A leucine flanked by aspartates marks the site, a largely acidic helical surface on a DksA/TraR C4-type zinc finger protein from an unclassified Microbacterium. The binder is a nanobody. Every structure and outcome here comes from computer prediction, with nothing measured at the bench.

Target sequence: MRTDRPAGTTMSAGELAQARRLLEAELDRRQDIIRELEPRAIPTIDPVAYLTAAATRRVMDQIDAALDRIAEGTYGRCVRCGAAIVAGRLEVIPHAETCIECQNDVEAA

Starting nanobody: EVQLVESGGGVVQPGGSLRLSCVASRILVRSVVMAWYRQTPGNQRDWLATISRRGATEYADSVKGRFTVSRDNAKNTVYLQMNSLRPEDTALYYCRDLRYGYWGQGTLVTVSS

Here is the predicted structure of the unmutated complex.
Amino acid sequence: MRTDRPAGTTMSAGELAQARRLLEAELDRRQDIIRELEPRAIPTIDPVAYLTAAATRRVMDQIDAALDRIAEGTYGRCVRCGAAIVAGRLEVIPHAETCIECQNDVEAA
Amino acid sequence: EVQLVESGGGVVQPGGSLRLSCVASRILVRSVVMAWYRQTPGNQRDWLATISRRGATEYADSVKGRFTVSRDNAKNTVYLQMNSLRPEDTALYYCRDLRYGYWGQGTLVTVSS
Repeated sequence: MRTDRPAGTTMSAGELAQARRLLEAELDRRQDIIRELEPRAIPTIDPVAYLTAAATRRVMDQIDAALDRIAEGTYGRCVRCGAAIVAGRLEVIPHAETCIECQNDVEAA
Repeated sequence: EVQLVESGGGVVQPGGSLRLSCVASRILVRSVVMAWYRQTPGNQRDWLATISRRGATEYADSVKGRFTVSRDNAKNTVYLQMNSLRPEDTALYYCRDLRYGYWGQGTLVTVSS
């Protein structure tokens, strides 16, 4: 009898530890960016810094959510369809929430 | 400014228990991922435990089954319950807000016979 994989993540403890390290490192880099930009990120004074800070915060929200998913045991699953996100995608974008197909659907909308 | 204040460290014998507290100000602990780390002299800080915004927990293998992270949202506090302490648990213990990157000052735990 074939044993189905458990619900949630299919990543090993070692893979999850690596993902956590990558996410924390990326969050640290983005925190540094925010700290540098925040004093001048005022739309009427430095609109480029303002927009860059806003974009950086959006990625940080995704990193927060990815860290939640690691702790919750669901990291590596598409939040939209539940399919496993291919490892290559997570290596490049460790905070990715969706598989490539669902990401394309969101962007097309 | 965000402040995180750890307390509850001290000297304890092997096999003993301690509960560490991390009281936050100017952020809500329920709104960010919080984590505990420890550091021995000359080494990087080691991750120990995480509590997600929804309260799910994850632990490093070295402390799993002995340490428990929890949160009291009304007191804006995160706890680390440490049981079955060993001499290798001797370290400075830090809490961290992972969203904004703030660290507490650390609280020293010494496990010695």

Residues are numbered sequentially along each chain, without an antibody numbering scheme. Each design makes substitutions in the template, the best nanobody so far, and is compared with it.

## Design 1

Q: In CDR3, R96 forms a salt bridge with target D28, and G101 grazes target Q31 and R35. What does R96Y + G101Y do?

A: It scores far below the template, and the model cannot place it reliably. Losing the charge opposite D28 is a plausible cause, though either tyrosine could be responsible.

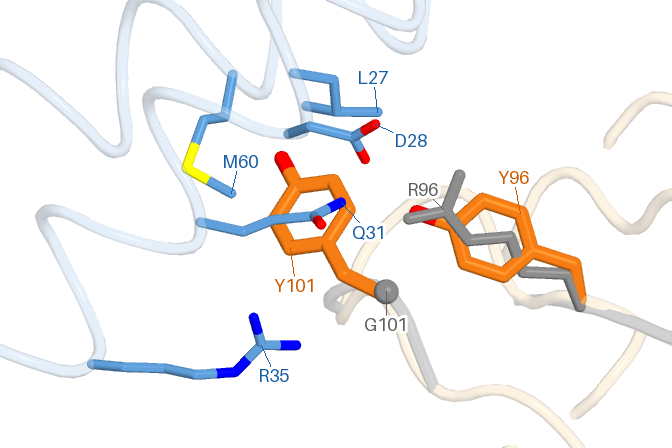
R96Y + G101Y overlaid near target D28, Q31 and R35, with old side chains gray, new ones orange and target residues blue. Here and below, any dashes link polar atoms that lie close in one sampled model; only those that persist from model to model count as bonds in the text.

## Design 2

Q: S52 in CDR2 rests against target D68 and hydrogen-bonds to target E72. How does S52N fare?

A: It is predicted to weaken binding sharply, leaving the pose uncertain. Asparagine can also donate hydrogen bonds, but its larger amide may not fit where serine's hydroxyl does.

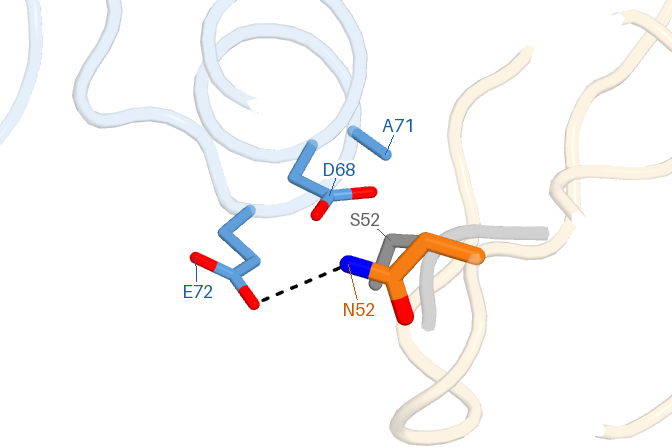
S52N beside target D68, A71 and E72.

## Design 3

Q: V33 in CDR1 lies against target L67. What follows from V33T?

A: The design underperforms badly in silico, with no dependable pose. Threonine keeps valine's shape but trades a methyl for a hydroxyl, probably a poor partner for leucine.

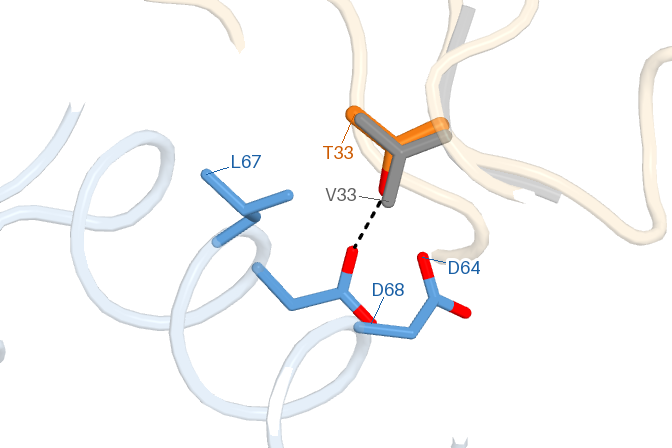
V33T with target D64, L67 and D68.

## Design 4

Q: Near S52, which meets target D68 and E72, CDR2's E58 pairs with target R20 and touches target I70 and A71. How does S52T + E58N compare?

A: It scores below the template, and its placement is unresolved. Threonine adds bulk and asparagine gives up the charge facing R20; either could matter.

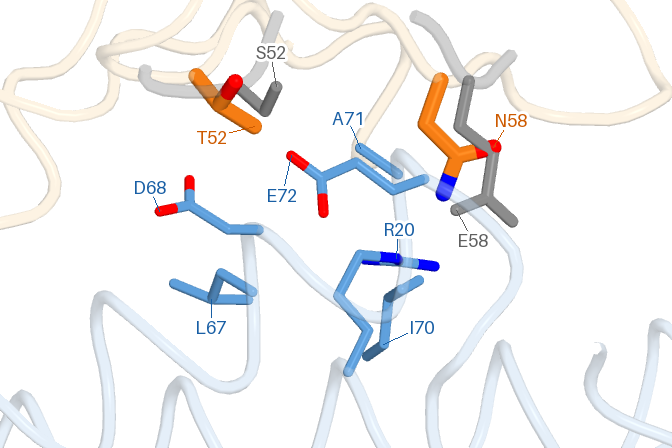
S52T + E58N among target R20, D68, A71 and E72.

## Design 5

Q: R53 in CDR2 engages target D68 through packing, a salt bridge and a backbone hydrogen bond. What is the effect of R53A?

A: Predicted binding weakens greatly, and no trustworthy pose emerges. Alanine could keep a backbone bond, so the loss probably reflects arginine's reach and charge on this acidic helix.

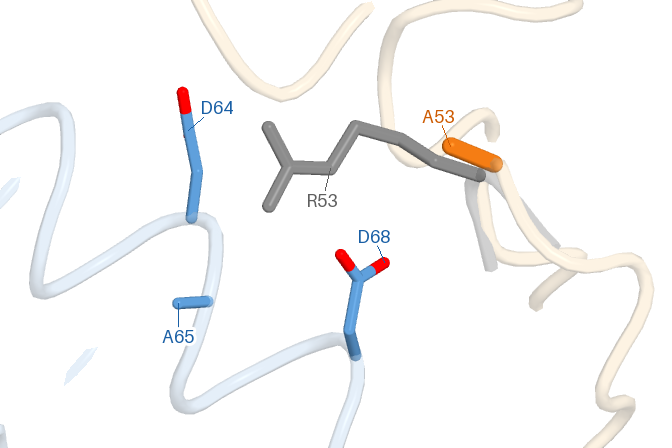
R53A overlaid near target D64, A65 and D68.

## Design 6

Q: In CDR3, R99 forms salt bridges with target D61 and D64, touches target M60 and makes a backbone hydrogen bond with target Q31. Y100 has a backbone bond to target R35. What about R99K + Y100M?

A: This design outperforms the template in silico and replaces it. K99 keeps the D61 bridge and leans on D64, while M100 takes up a backbone bond to Q31. Nanobody V33 gains a backbone bond to D64 and packing with target D64 and D68, although some CDR2 contacts go, including R53's bridge to D68. The nanobody may sit more favorably, but neither substitution can be credited alone.

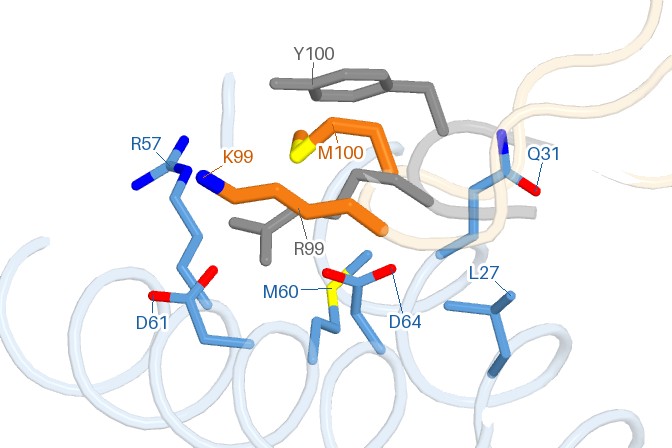
R99K + Y100M with target Q31, M60, D61 and D64.

## Design 7

Q: R96 now lies along target L27 as well as pairing with target D28. How does R96H do?

A: It scores far below the template and cannot be positioned with confidence. Histidine is shorter and mostly neutral, so it probably cannot sustain the salt bridge.

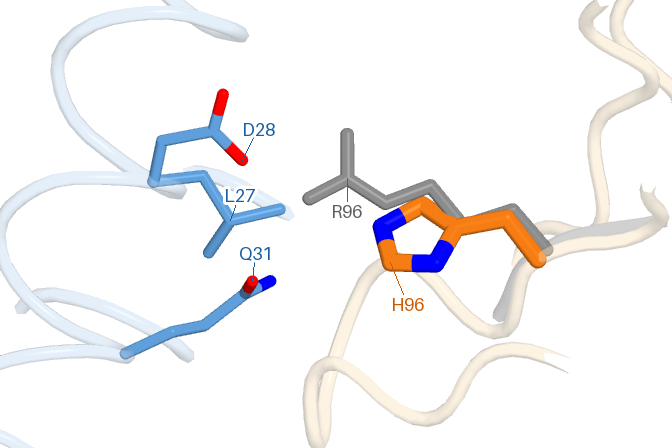
R96H near target L27, D28 and Q31.

## Design 8

Q: E58 pairs with target R20, while K99 pairs with target D61 and touches target D64. What happens with E58Q + K99M?

A: The pair is predicted to weaken binding severely, and the pose is undetermined. Both substitutions roughly preserve length while removing charge, which suggests that at least one of these salt bridges matters.

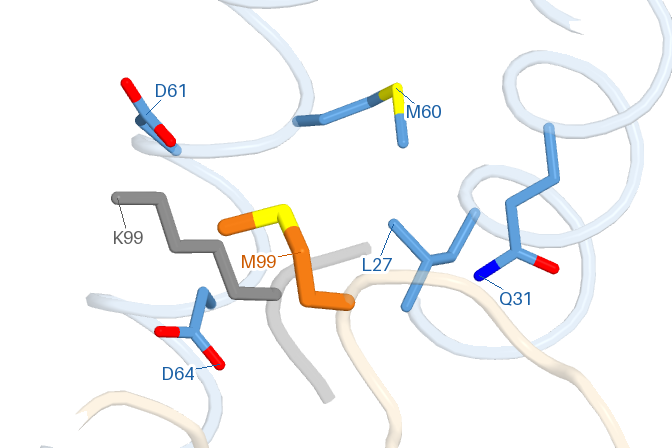
K99M near target M60, D61 and D64.

## Design 9

Q: L98 in CDR3 nestles against target L27 and L67. What does L98S do?

A: It is predicted to strengthen binding and becomes the template. Serine only brushes target L27, M60, I63, D64 and L67, and nanobody R53 loses contact with target A65. These contacts do not explain the gain, though a smaller residue might let the loop settle more easily.

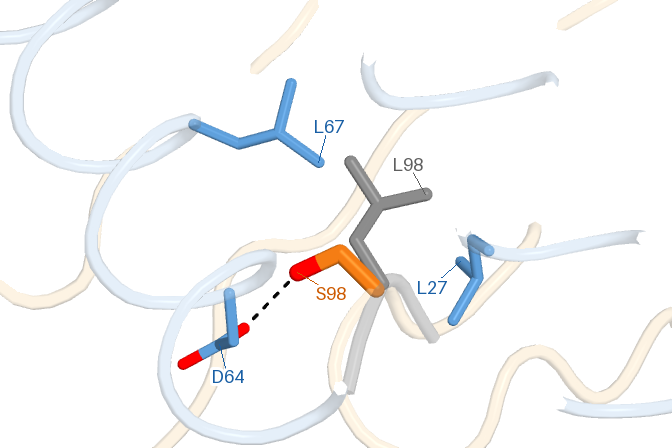
L98S among target L27, D64 and L67.

## Design 10

Q: R96 still meets target L27 and D28. How does R96V compare?

A: It underperforms by a wide margin in silico, without a credible pose. Valine is hydrophobic like L27 but short and uncharged. As with tyrosine and histidine here, the missing bridge to D28 is the likely problem.

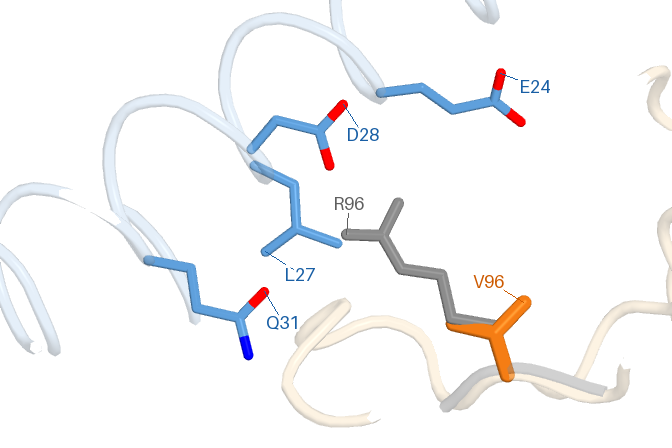
R96V overlaid near target L27, D28 and Q31.

## Design 11

Q: S31 in CDR1 skims target D64, and K99 pairs with target D61 while touching D64. What comes of S31K + K99Y?

A: The design scores far below the template. Nanobody K31 finds no consistent partner, and Y99 rests on D61 with no salt bridge. The new charge apparently fails to make up for the one removed, though the two effects cannot be separated.

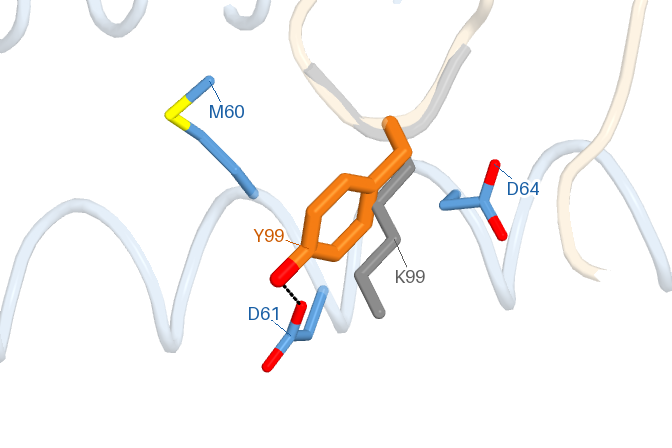
K99Y beside target M60, D61 and D64.

## Design 12

Q: S31 lightly contacts target D64, and S52 sits against target E72, hydrogen-bonding to it. How does S31H + S52R fare?

A: Predicted binding weakens markedly, and the model settles on no pose. Arginine complements the nearby acids but may be too large at 52, in keeping with the asparagine and threonine designs. The histidine could also contribute.

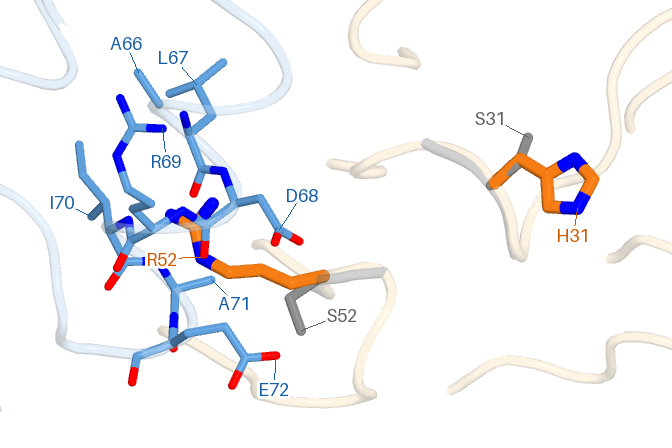
S31H + S52R overlaid near target D68, A71 and E72.

## Design 13

Q: V33 contacts target D64, L67 and D68, with a backbone hydrogen bond to D64. What is the result of V33I?

A: It scores far below the template, with an unreliable pose. Isoleucine adds just one carbon, so the space here is probably tight, and extra bulk could pull the backbone away from D64.

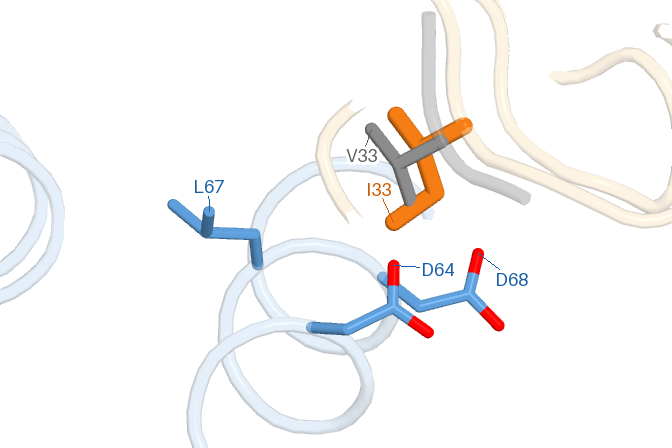
V33I against target D64, L67 and D68.

## Design 14

Q: With V33 in the same position against target D64, L67 and D68, what does V33Y do?

A: It underperforms heavily in silico and has no clear placement. The ring probably cannot fit. Together with threonine and isoleucine, this suggests that both valine's size and its nonpolar character count.

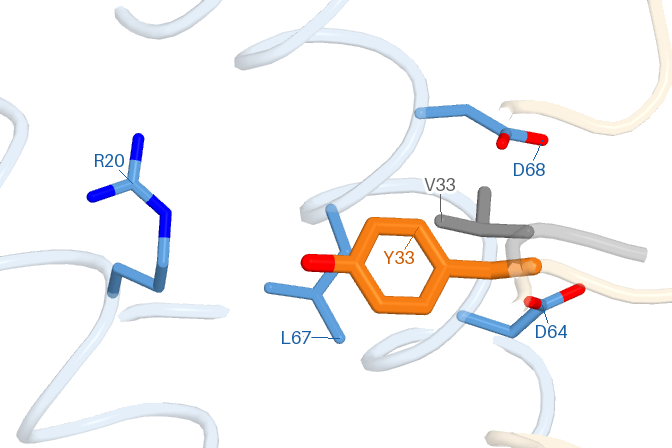
V33Y with target R20, D64, L67 and D68.

## Design 15

Q: R54 in CDR2 lies against target E72, and K99 meets target D61 and D64. How does R54S + K99F do?

A: It is predicted to weaken binding substantially, leaving the pose in doubt. Both substitutions remove positive charge facing acids. Every design with a neutral residue at 99 has lost ground, but each also carries another substitution.

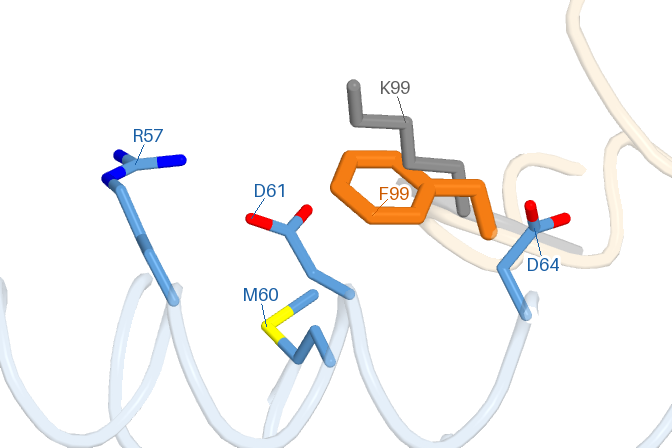
K99F overlaid near target M60, D61 and D64.

## Design 16

Q: R54 touches target E72, and E58 forms a salt bridge with target R20. What about R54N + E58D?

A: This design scores below the template. D58 keeps the R20 bridge and touches target A71. N54 hydrogen-bonds to E72, while nanobody S52 loses its hold on that residue. The exchange at E72 may be unfavorable, although the shorter acid at 58 could also play a part.

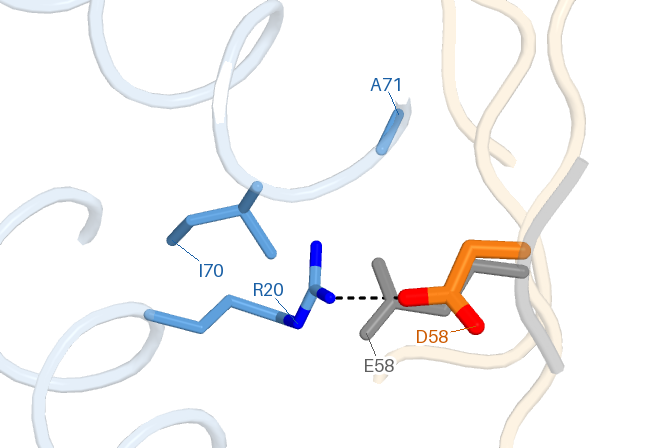
E58D near target R20, I70 and A71.

## Design 17

Q: G101 makes a backbone hydrogen bond with target Q31. What follows from G101I?

A: It outperforms the template in silico and is carried forward. I101 lies against target I34 and R35, with a backbone bond to R35. Nanobody R96 gains a hydrogen bond to Q31, and S98 settles against target L27 and D64, while K99 leaves D64. Isoleucine probably covers nonpolar surface that glycine leaves bare. The earlier tyrosine here came with R96Y, so it says little about the space available.

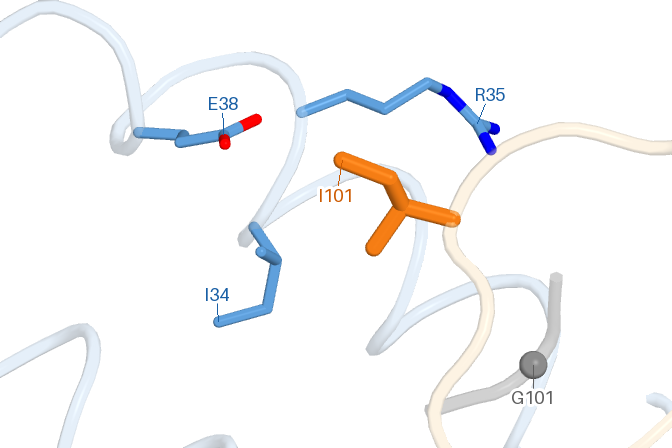
G101I overlaid beside target I34, R35 and E38.

## Design 18

Q: In this template, R54 forms a salt bridge with target E72. What does R54N do alone?

A: It scores far below the template. N54 touches and hydrogen-bonds to E72, but nanobody S52 again loses that partner, and V33 loses target D68. New contacts elsewhere, including a backbone bond from nanobody D97 to target Q31, do not compensate. A neutral amide seems a poor replacement for arginine opposite this glutamate.

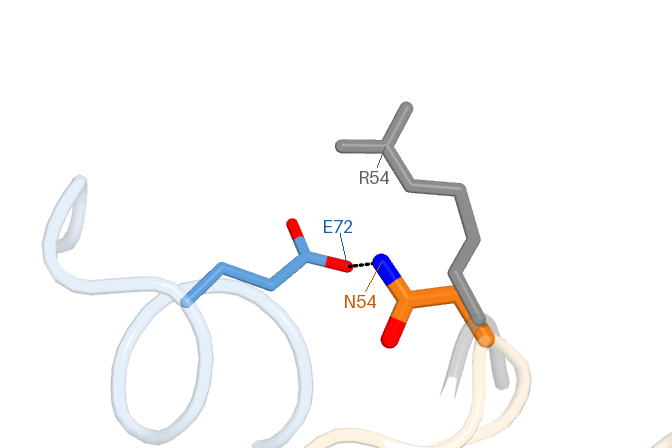
R54N facing target E72.

## Design 19

Q: S98 rests against target L27 and D64 and hydrogen-bonds to D64. How does S98D compare?

A: Predicted binding weakens steeply, and no convincing pose is found. Aspartate would put a negative charge beside both D64 and a leucine, probably adding repulsion and the cost of shedding water.

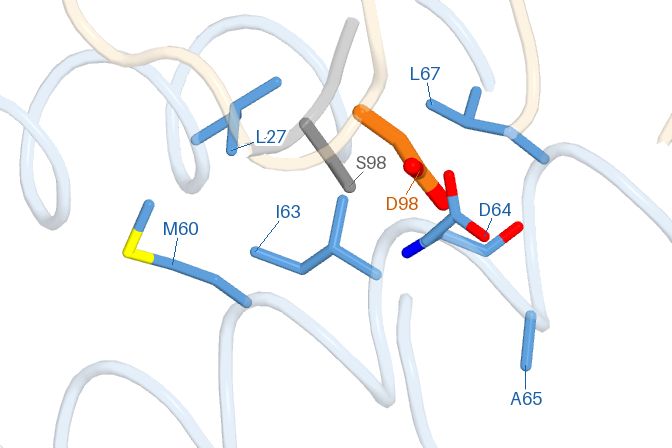
S98D overlaid near target L27, D64 and L67.

## What the target wants

The best design carries L98S + R99K + Y100M + G101I, all in CDR3. It scores far above the starting nanobody, and its interface is predicted with confidence.

Final nanobody: EVQLVESGGGVVQPGGSLRLSCVASRILVRSVVMAWYRQTPGNQRDWLATISRRGATEYADSVKGRFTVSRDNAKNTVYLQMNSLRPEDTALYYCRDSKMIYWGQGTLVTVSS

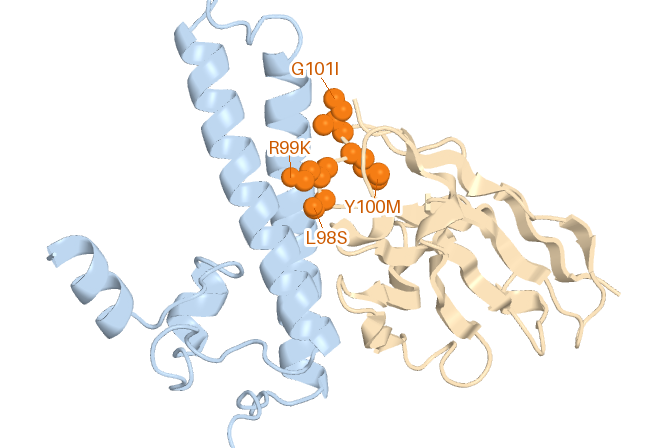
The final complex, with the target pale blue, the nanobody pale orange and side chains that differ from the start as orange spheres.

The predictions favor positive side chains opposite the target's acids: nanobody R96 at D28, R53 at D64 and D68, R54 at E72 and K99 at D61. Target R20 is met by an acid, nanobody E58. Single substitutions support keeping the arginines, while the evidence for 58 and 99 comes only from paired changes. Framework Y37 and W47 contact target E24 and R20, respectively, but are untested.

Close to the target's helices, the predictions favor small residues: valine at nanobody position 33 against L67, serine at 52 beside E72 and serine at 98 beside D64. At 101 they favor isoleucine over glycine, covering target I34 and R35. Position 100 hydrogen-bonds through its backbone, and its side-chain preference is unresolved.

The changes to avoid, by these predictions, are neutralizing the charged partners, enlarging 33 or 52, making 33 polar and placing an acid at 98.